# Reading an antibody interface on an Enterobacteriaceae ATPase

The target is a protein from Enterobacteriaceae annotated as an ATPase, and the sequence here may be just one domain of it. The site is a set of strands and neighboring loops that mix hydrophobic, aromatic and charged side chains.

Target sequence: MHQSGSVSLCRSAISVLVATALYSPIALASTVEYGETVDGVGLEKDIQLVYGTANNTKINPGGEQHIKEFGVSSNTEINGGYQYIEMNGTAEYSVLNDGYQIVQMGGAVNQTTLNNGVLQVYGARLAP

Starting antibody Fv: VH: QVQLVQSGAEVKKPGASVKVSCKGSGYDYLFYDIHWVRQAPGQRLEWIGEIFLHHSVPKYNQKFKGRVTLTVDISASTAYMELSSLRSEDTAVYYCARLKPGRLSAIWGQGTLVTVSS VL: DVVMTQSPLSLPVTPGEPASISCRSSQSLLYRDGYNFLNWYLQKPGQSPQLLIYGASNRASGVPDRFSGSGSGTDFTLKISRVEAEDVGVYYCMQRLHNPPTFGQGTKVEIK

Predicted starting complex, target first:
Amino acid sequence: MHQSGSVSLCRSAISVLVATALYSPIALASTVEYGETVDGVGLEKDIQLVYGTANNTKINPGGEQHIKEFGVSSNTEINGGYQYIEMNGTAEYSVLNDGYQIVQMGGAVNQTTLNNGVLQVYGARLAP
Amino acid sequence: QVQLVQSGAEVKKPGASVKVSCKGSGYDYLFYDIHWVRQAPGQRLEWIGEIFLHHSVPKYNQKFKGRVTLTVDISASTAYMELSSLRSEDTAVYYCARLKPGRLSAIWGQGTLVTVSS
Amino acid sequence: DVVMTQSPLSLPVTPGEPASISCRSSQSLLYRDGYNFLNWYLQKPGQSPQLLIYGASNRASGVPDRFSGSGSGTDFTLKISRVEAEDVGVYYCMQRLHNPPTFGQGTKVEIK
């Protein structure tokens, strides 16, 4: 039942796809600065860097959300792209329907709902 | 030991451009930001910008916007800073630095002196 | 831009004695979870800057315990409990909460 909900979100992004088609095929990036909050952003060939707060983000295939130091995402829907949680970054109430939630050393995730896809948690040091 | 190695000193005339390289090791799947900072003689440190290595996403100090370009070549483990329309006040030592995940340490390059003189 | 003001700008010290450097920010550096976006760097003569303290009070890896940082919001202090000859150089505070990140004027610590 809930799996079909994420598919309908992809269809409702037709106007977003038109706006994306007006950009270069190279991935575009936006930054949510410290102290800023954004809500309801869809990511389809975009990169979102989150130092502040991102609520209700939808990560579709080709999209990436990077939660930076002390950044917070809440209620992120992952539908085939990537959510990266860096050191001291936090993701809360994420729903993983497809794609990847990747928690790097020192990152925090709370209350992830795993319907499908891959959750990877790295606790080891990068270089010996 | 990990270190950042910068290109050598440059002497430029006003109006020219300079491109400083910053080569490191371990530009890998761990998402590093490379920062660029300069220090004119006898002056405080001044932040120029940063670039996110994973997708080459730059962020600039507005003071330099339009004159500075930050890029990265992941396969060569090298970041670049290009500063155009040089003026005498751009004479400074230019540093690159990165934050290494998991250790909260900064690693600085050795600095590149850029001298702008007529 | 956020203005970072250090005091004193010149600090002659006797080895073995304590030293204290003040840093004041024109805007608060306090963020969520009580974190302050204030770093301290030391630039020894002829060298690149080195990180000493991050988050106002956390010593970077390899930094001796004689260095300590304190403060919150707009007022911060770096203390050296017993100055050694190797501690000479210019100390900078830096904020990284507000764009662009900005540095203080520097405090030159030198042996009397």

Every structure and binding effect described here is a computational prediction, not a measurement. Binder residues carry H: or L: for the heavy or light chain, and target residues have no prefix. Numbering runs sequentially along each chain, without an antibody scheme.

At the start, the heavy chain covers strand residues Ala29, Ile47, Leu49, Glu64, His66 and Tyr84, while the light chain gathers around loop residues Tyr34 and Phe70. Each mutant is built on and compared with the reference, meaning the best design so far.

## The light-chain loops and their heavy-chain partners

The first mutant combines H:Arg103→Glu and L:Tyr31→Trp. The arginine, in CDR-H3, has no steady partner, while the CDR-L1 tyrosine rests against Tyr34 and Phe70 and hydrogen-bonds to the Gly35 backbone. With both replacements in place, the Fv is predicted to bind far worse. No reliable bound structure emerges, so a poor fit of the larger indole is only a guess, and the charge reversal could also contribute. The starting design remains the reference.

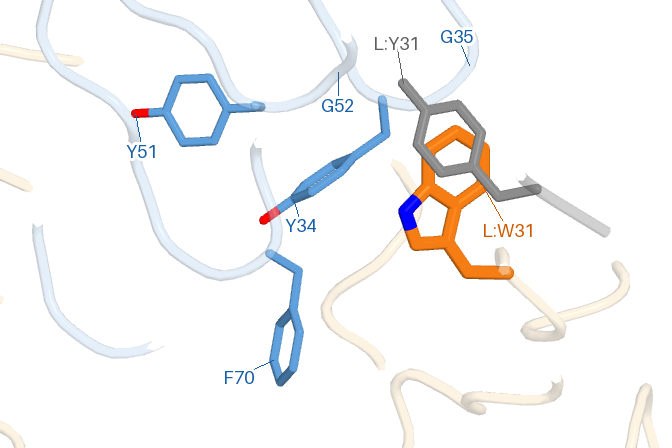
L:Tyr31→Trp near Tyr34, Gly35 and Phe70, with the old side chain gray, the new one orange and target residues blue. Dashes in these pictures mark polar contacts in a single prediction; the text follows the consensus of the predictions, so the two can differ.

Next come H:Gly102→Ile and L:Arg96→Asn. The glycine grazes Met87, and the CDR-L3 arginine forms a salt bridge with Glu69. The pair leaves the modelled binder about as sticky as before and is not kept. In a shifted pose, the isoleucine lies against Met87, while the asparagine gives up the bridge and only brushes Tyr34. H:His54 gains contact with Tyr84 but loses its hydrogen bond to Glu64, and L:Arg32 loses one to the Phe70 backbone. Gains and losses may simply cancel.

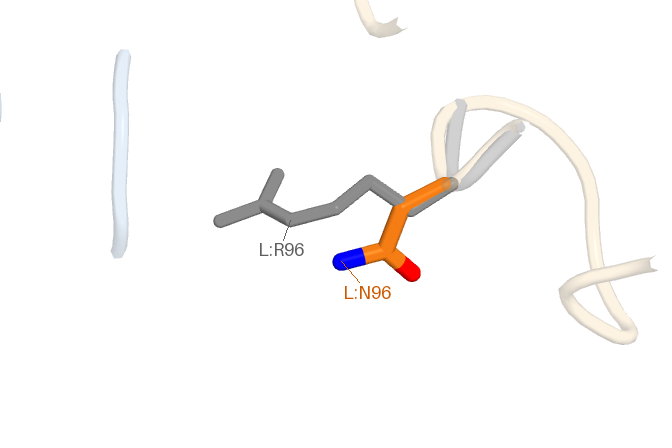
L:Arg96→Asn, with the old binder laid onto the new pose and no target residue near enough to draw.

Another mutant carries H:Phe52→Ile, H:Gly102→Asp and L:Arg32→Thr. The CDR-H2 phenylalanine covers Leu49 and His66, and the glycine sits by Met87. The arginine lies on Val72 and hydrogen-bonds to Thr53 and the Phe70 backbone. Of the two designs, the better predicted binder is the reference, by a wide margin. The mutant cannot be placed with confidence. Shrinking contact residues on both chains at once is a plausible cause, but no single replacement can be blamed.

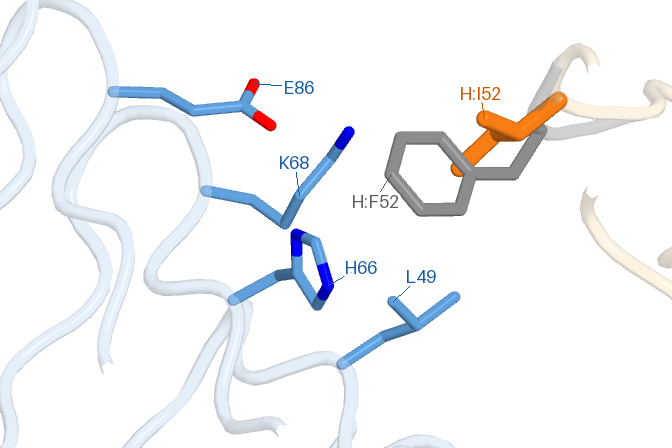
H:Phe52→Ile laid onto the earlier pose, near Leu49, His66, Lys68 and Glu86.

H:Asp33→Glu, H:Gly102→Trp and L:Tyr35→Ser alter, respectively, a CDR-H1 salt bridge to Lys68, the faint Met87 contact and a ring lying on Phe70. The combination is computed to be strongly unfavorable for binding and is dropped. There is no trustworthy pose to inspect, though crowding by the tryptophan or lost cover over Phe70 could be responsible.

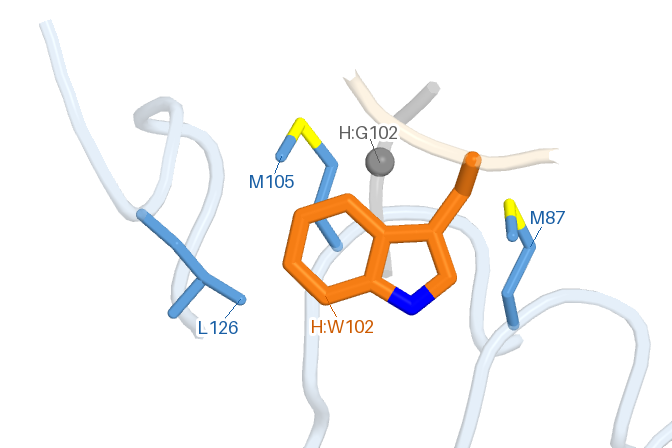
H:Gly102→Trp laid onto the earlier pose, with Met87, Met105 and Leu126.

L:Tyr31→Ser is tried alone, at the tyrosine that touches Tyr34 and Phe70 and bonds to the Gly35 backbone. With serine in place, the Fv is expected to bind far worse, so the reference stands. No dependable complex is found, but here the effect belongs to one position. Serine keeps a hydroxyl without the ring or the reach, and the earlier tryptophan offers a ring without the hydroxyl. This spot probably needs both.

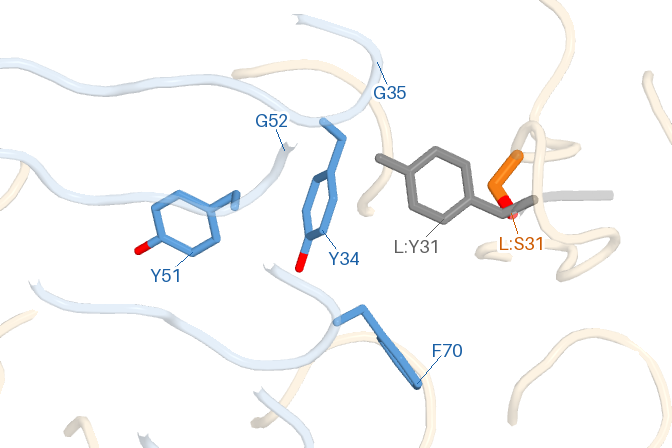
L:Tyr31→Ser beside Tyr34, Gly35, Tyr51 and Phe70.

## CDR-H2 on the strands and CDR-H3 beside Glu69

H:His54→Arg comes with H:Lys100→Pro. The histidine hydrogen-bonds to Glu64 and leans on His66, while the lysine makes no lasting contact. Together they render the binder stickier in the prediction, and this mutant becomes the reference. The arginine forms a salt bridge with Glu64 and both lies against and hydrogen-bonds to Tyr84, while the proline just reaches Glu69. Nearby, H:Val57 picks up Leu49 and H:His55 loses its packing against Glu64. Charge pairing may help, as may a stiffer CDR-H3, but this mutant cannot separate them.

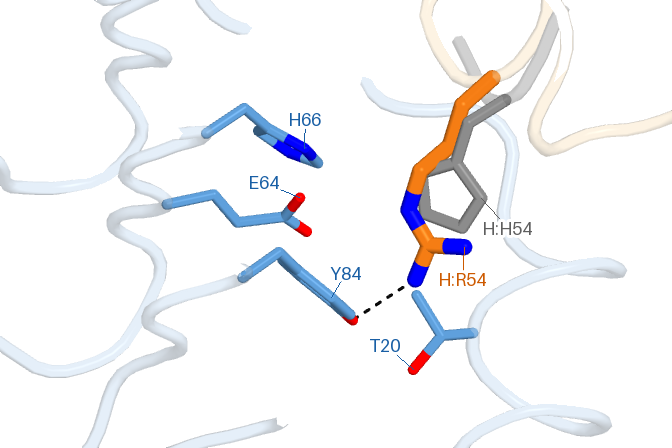
H:His54→Arg among Glu64, His66 and Tyr84.

H:Pro101→Phe replaces a CDR-H3 proline that rests on Glu69. Neither mutant nor reference is clearly the better predicted binder, so proline stays. The phenylalanine contacts Tyr34, Glu69 and Phe70 and makes a backbone hydrogen bond to Glu69, and L:Arg32 gains one to the Gly52 backbone. The contacts do not explain why this richer interface brings no benefit.

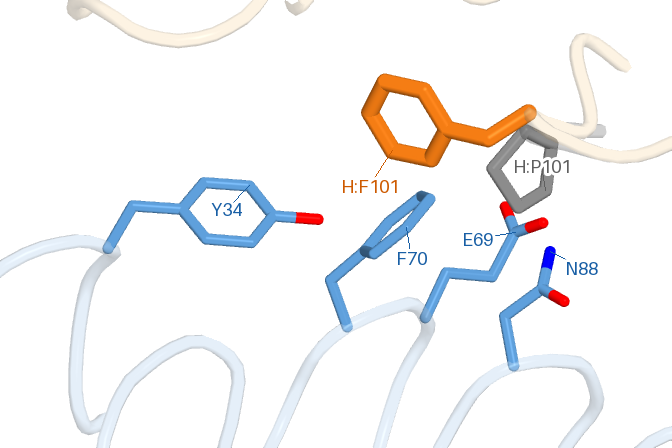
H:Pro101→Phe with Tyr34, Glu69, Phe70 and Asn88.

The next pair is H:Val57→Ile and H:Arg103→Asp. The valine sits on Ala29 and Leu49, and the arginine now skims Met87 and Gly106. The pair is predicted to be favorable for binding, and both are carried forward. Isoleucine keeps the valine's partners and adds Ile47, the aspartate only brushes Met87, and L:Arg32 gains a hydrogen bond to the Gly52 backbone. One extra carbon plausibly fills the hydrophobic patch better, although the charge reversal may share the credit.

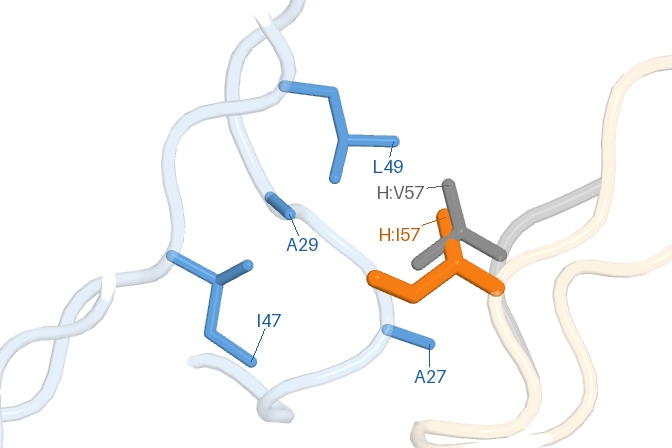
H:Val57→Ile by Ala27, Ala29, Ile47 and Leu49.

H:Asp33→Glu returns, now with H:Leu104→Val. The aspartate pairs with Lys68, and the leucine touches Met87. With these in place, the Fv is predicted to bind about the same, and the reference is unchanged. Glutamate preserves the salt bridge but comes close to the like-charged Glu86, while valine loses Met87. The longer acid thus appears tolerable, which points suspicion at its companions in the earlier triple mutant.

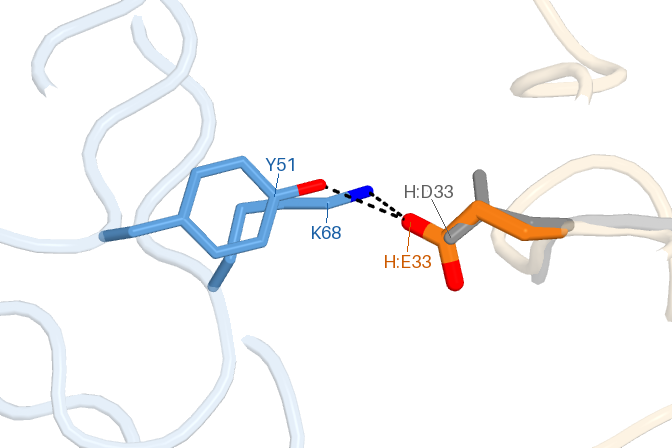
H:Asp33→Glu next to Tyr51 and Lys68.

H:Pro101→Val revisits the proline lying against Glu69. It makes the modelled binder stickier and joins the reference. The pose shifts, the valine touches Glu69 and Phe70, and its backbone hydrogen-bonds to Glu69, while L:Arg96 loses its salt bridge to that residue. Replacing proline frees a backbone NH, but phenylalanine does that too without a gain. The compact, branched side chain probably suits this loop better.

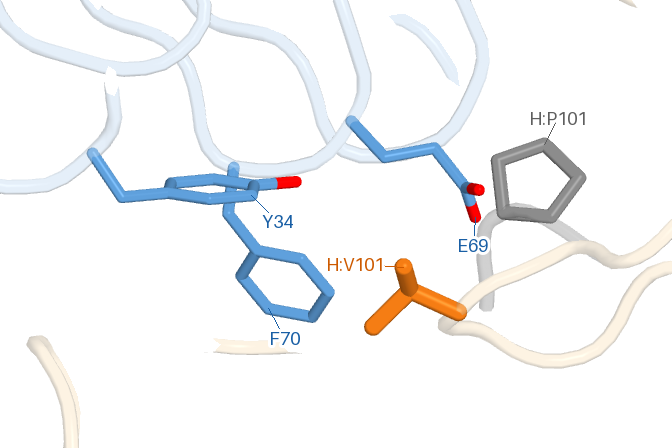
H:Pro101→Val near Tyr34, Glu69 and Phe70, with the old binder laid onto the new pose.

## The base of CDR-H3 and the CDR1 loops

H:Ala106→Ser changes a residue with no steady hold on the target. Between mutant and reference, the prediction favors neither, and alanine is retained. The pose moves, but serine finds no partner either, which likely explains the indifference.

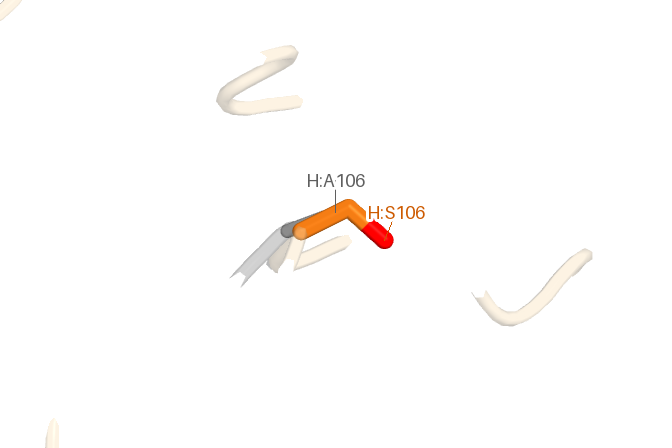
H:Ala106→Ser, with no target residue close enough to show.

H:Phe31→Tyr, H:Leu104→Asp and L:Asp33→Tyr arrive together. The phenylalanine lies against Tyr84 and Gln104, the leucine by now only grazes Met87, and the light-chain aspartate has no stable contact. The set is computed to be favorable for binding and becomes the reference. In a shifted pose, H:Tyr31 keeps the same partners, H:Asp104 has no steady one, and H:Val101 stops packing against Glu69. L:Tyr33 joins L:Tyr35 and L:Phe37 around Phe70. That fuller aromatic enclosure is an appealing explanation, but no mutant isolates it.

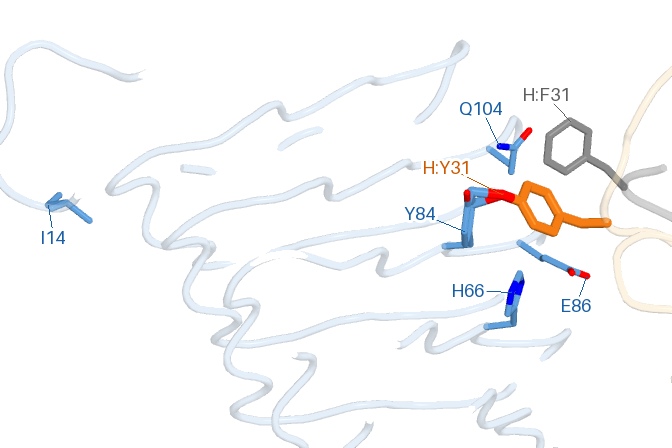
H:Phe31→Tyr with His66, Tyr84, Glu86 and Gln104.

## Polar contacts at Glu64, Lys68 and Glu69

H:Arg54→His restores the starting residue where arginine bridges to Glu64 and engages Tyr84. With histidine back, the Fv is expected to bind about equally well, and arginine stays. The histidine rests on His66 and Tyr84 without those polar bonds. The salt bridge therefore seems dispensable in this background, a caution against crediting it alone for the earlier gain.

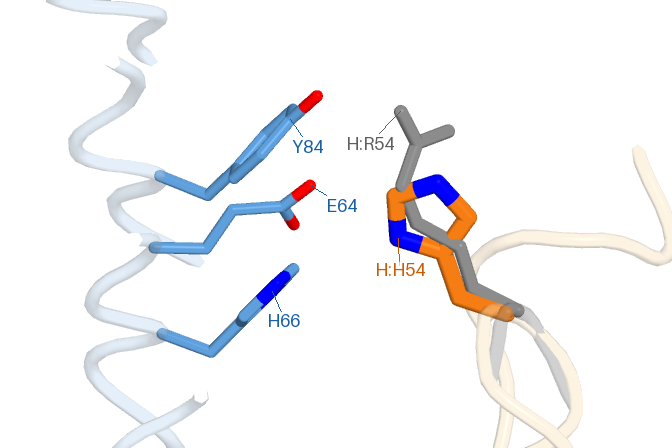
H:Arg54→His beside Glu64, His66 and Tyr84.

H:Tyr29→Phe is paired with H:His55→Gly. The tyrosine has no regular target contact, whereas the histidine touches Ile47 and hydrogen-bonds to Glu64. The modelled binder comes out about as sticky as the reference, and neither replacement is kept. Phenylalanine likewise has no partner, glycine scarcely reaches Ile47, and H:Arg54 loses its hydrogen bond to Tyr84. These contacts apparently contribute little on balance.

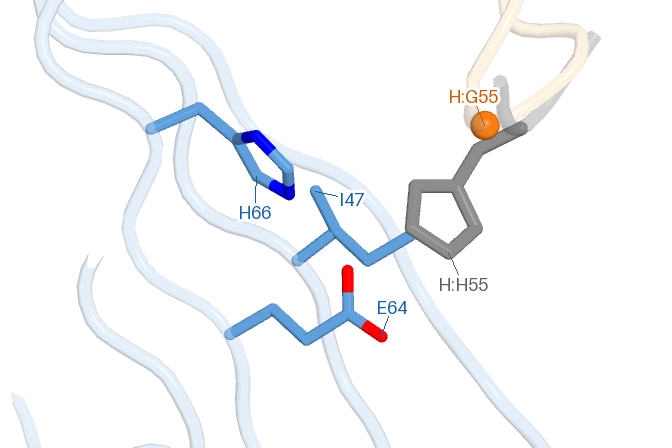
H:His55→Gly near Ile47, Glu64 and His66.

H:Asp33→Tyr is a single replacement at the acid that pairs with Lys68. Of the two designs, the reference is by far the better predicted binder and is retained. The mutant yields no convincing bound arrangement. Since glutamate can keep the bridge and be tolerated, the likely problem is the lost negative charge, perhaps compounded by the ring's bulk.

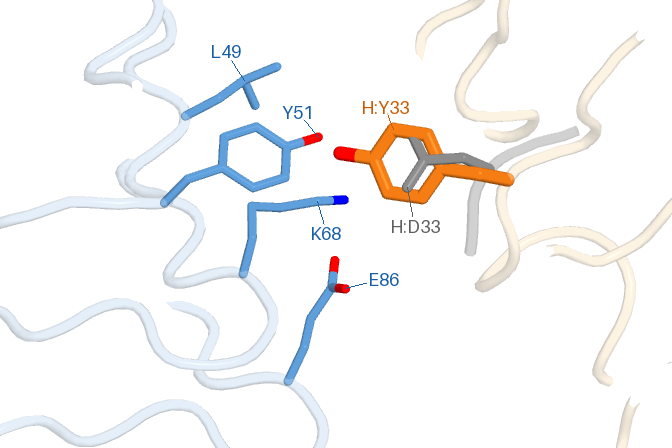
H:Asp33→Tyr laid onto the earlier pose, with Leu49, Tyr51, Lys68 and Glu86.

H:Arg54→His is also tried with H:Gly102→Ser. The arginine holds Glu64 and Tyr84, and the glycine now makes a backbone hydrogen bond to Glu69. This pair is predicted to be unfavorable for binding and is set aside. Histidine again lies on His66 and Tyr84. Serine keeps the backbone bond, adds hydrogen bonds to Glu69 and Asn88, and touches Phe70 and Asn88, while L:Tyr31 regains Phe70.

Because the histidine alone is neutral, the serine is implicated, at least in this pairing. Its added contacts do not explain the loss, though loop strain or the cost of burying polar groups might.

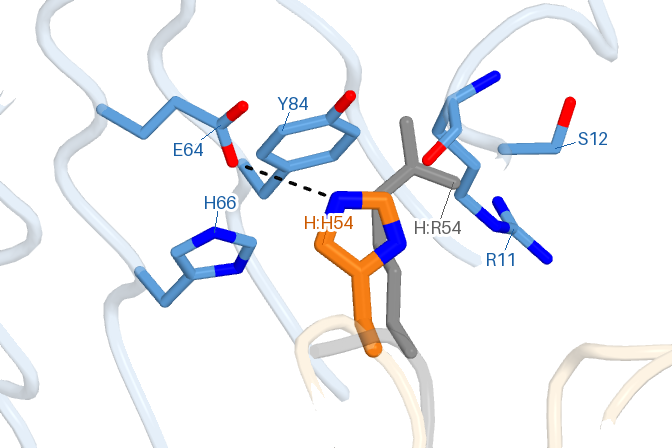
H:Arg54→His near Glu64, His66 and Tyr84, with the old binder laid onto the new pose.

## The whole interface

The best design carries H:Phe31→Tyr, H:His54→Arg, H:Val57→Ile, H:Lys100→Pro, H:Pro101→Val, H:Arg103→Asp, H:Leu104→Asp and L:Asp33→Tyr. It is predicted to bind far better than the start, and its interface is modelled with confidence.

Final sequence: VH: QVQLVQSGAEVKKPGASVKVSCKGSGYDYLYYDIHWVRQAPGQRLEWIGEIFLRHSIPKYNQKFKGRVTLTVDISASTAYMELSSLRSEDTAVYYCARLPVGDDSAIWGQGTLVTVSS VL: DVVMTQSPLSLPVTPGEPASISCRSSQSLLYRYGYNFLNWYLQKPGQSPQLLIYGASNRASGVPDRFSGSGSGTDFTLKISRVEAEDVGVYYCMQRLHNPPTFGQGTKVEIK

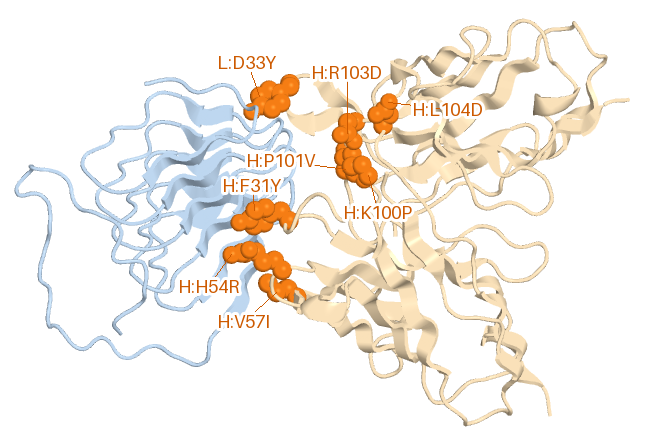
The final complex, with the target pale blue, the binder pale orange and side chains that differ from the start as orange spheres.

On the target's loops, the predictions favor aromatic cover for Tyr34 and Phe70. The clearest case is L:Tyr31, which also bonds to the Gly35 backbone. It is accompanied by L:Tyr33, L:Tyr35 and L:Phe37, with L:Arg32 supplying hydrogen bonds alongside. They also favor an acid at H:33 facing Lys68. Over the strands, the preferred design has hydrophobic H:Phe52 and H:Ile57 around Leu49 and a ring at H:31 against Tyr84, though that evidence comes from combined replacements.

In CDR-H3, the predictions favor a compact valine at H:101 and retaining glycine at H:102, both with backbone bonds to Glu69. H:54 and H:55, near Glu64, look more forgiving. What to avoid is stripping the ring from L:31, exchanging the H:33 acid for a bulky neutral residue, or changing several established contacts at once. Extra contacts alone are no guarantee of better predicted binding.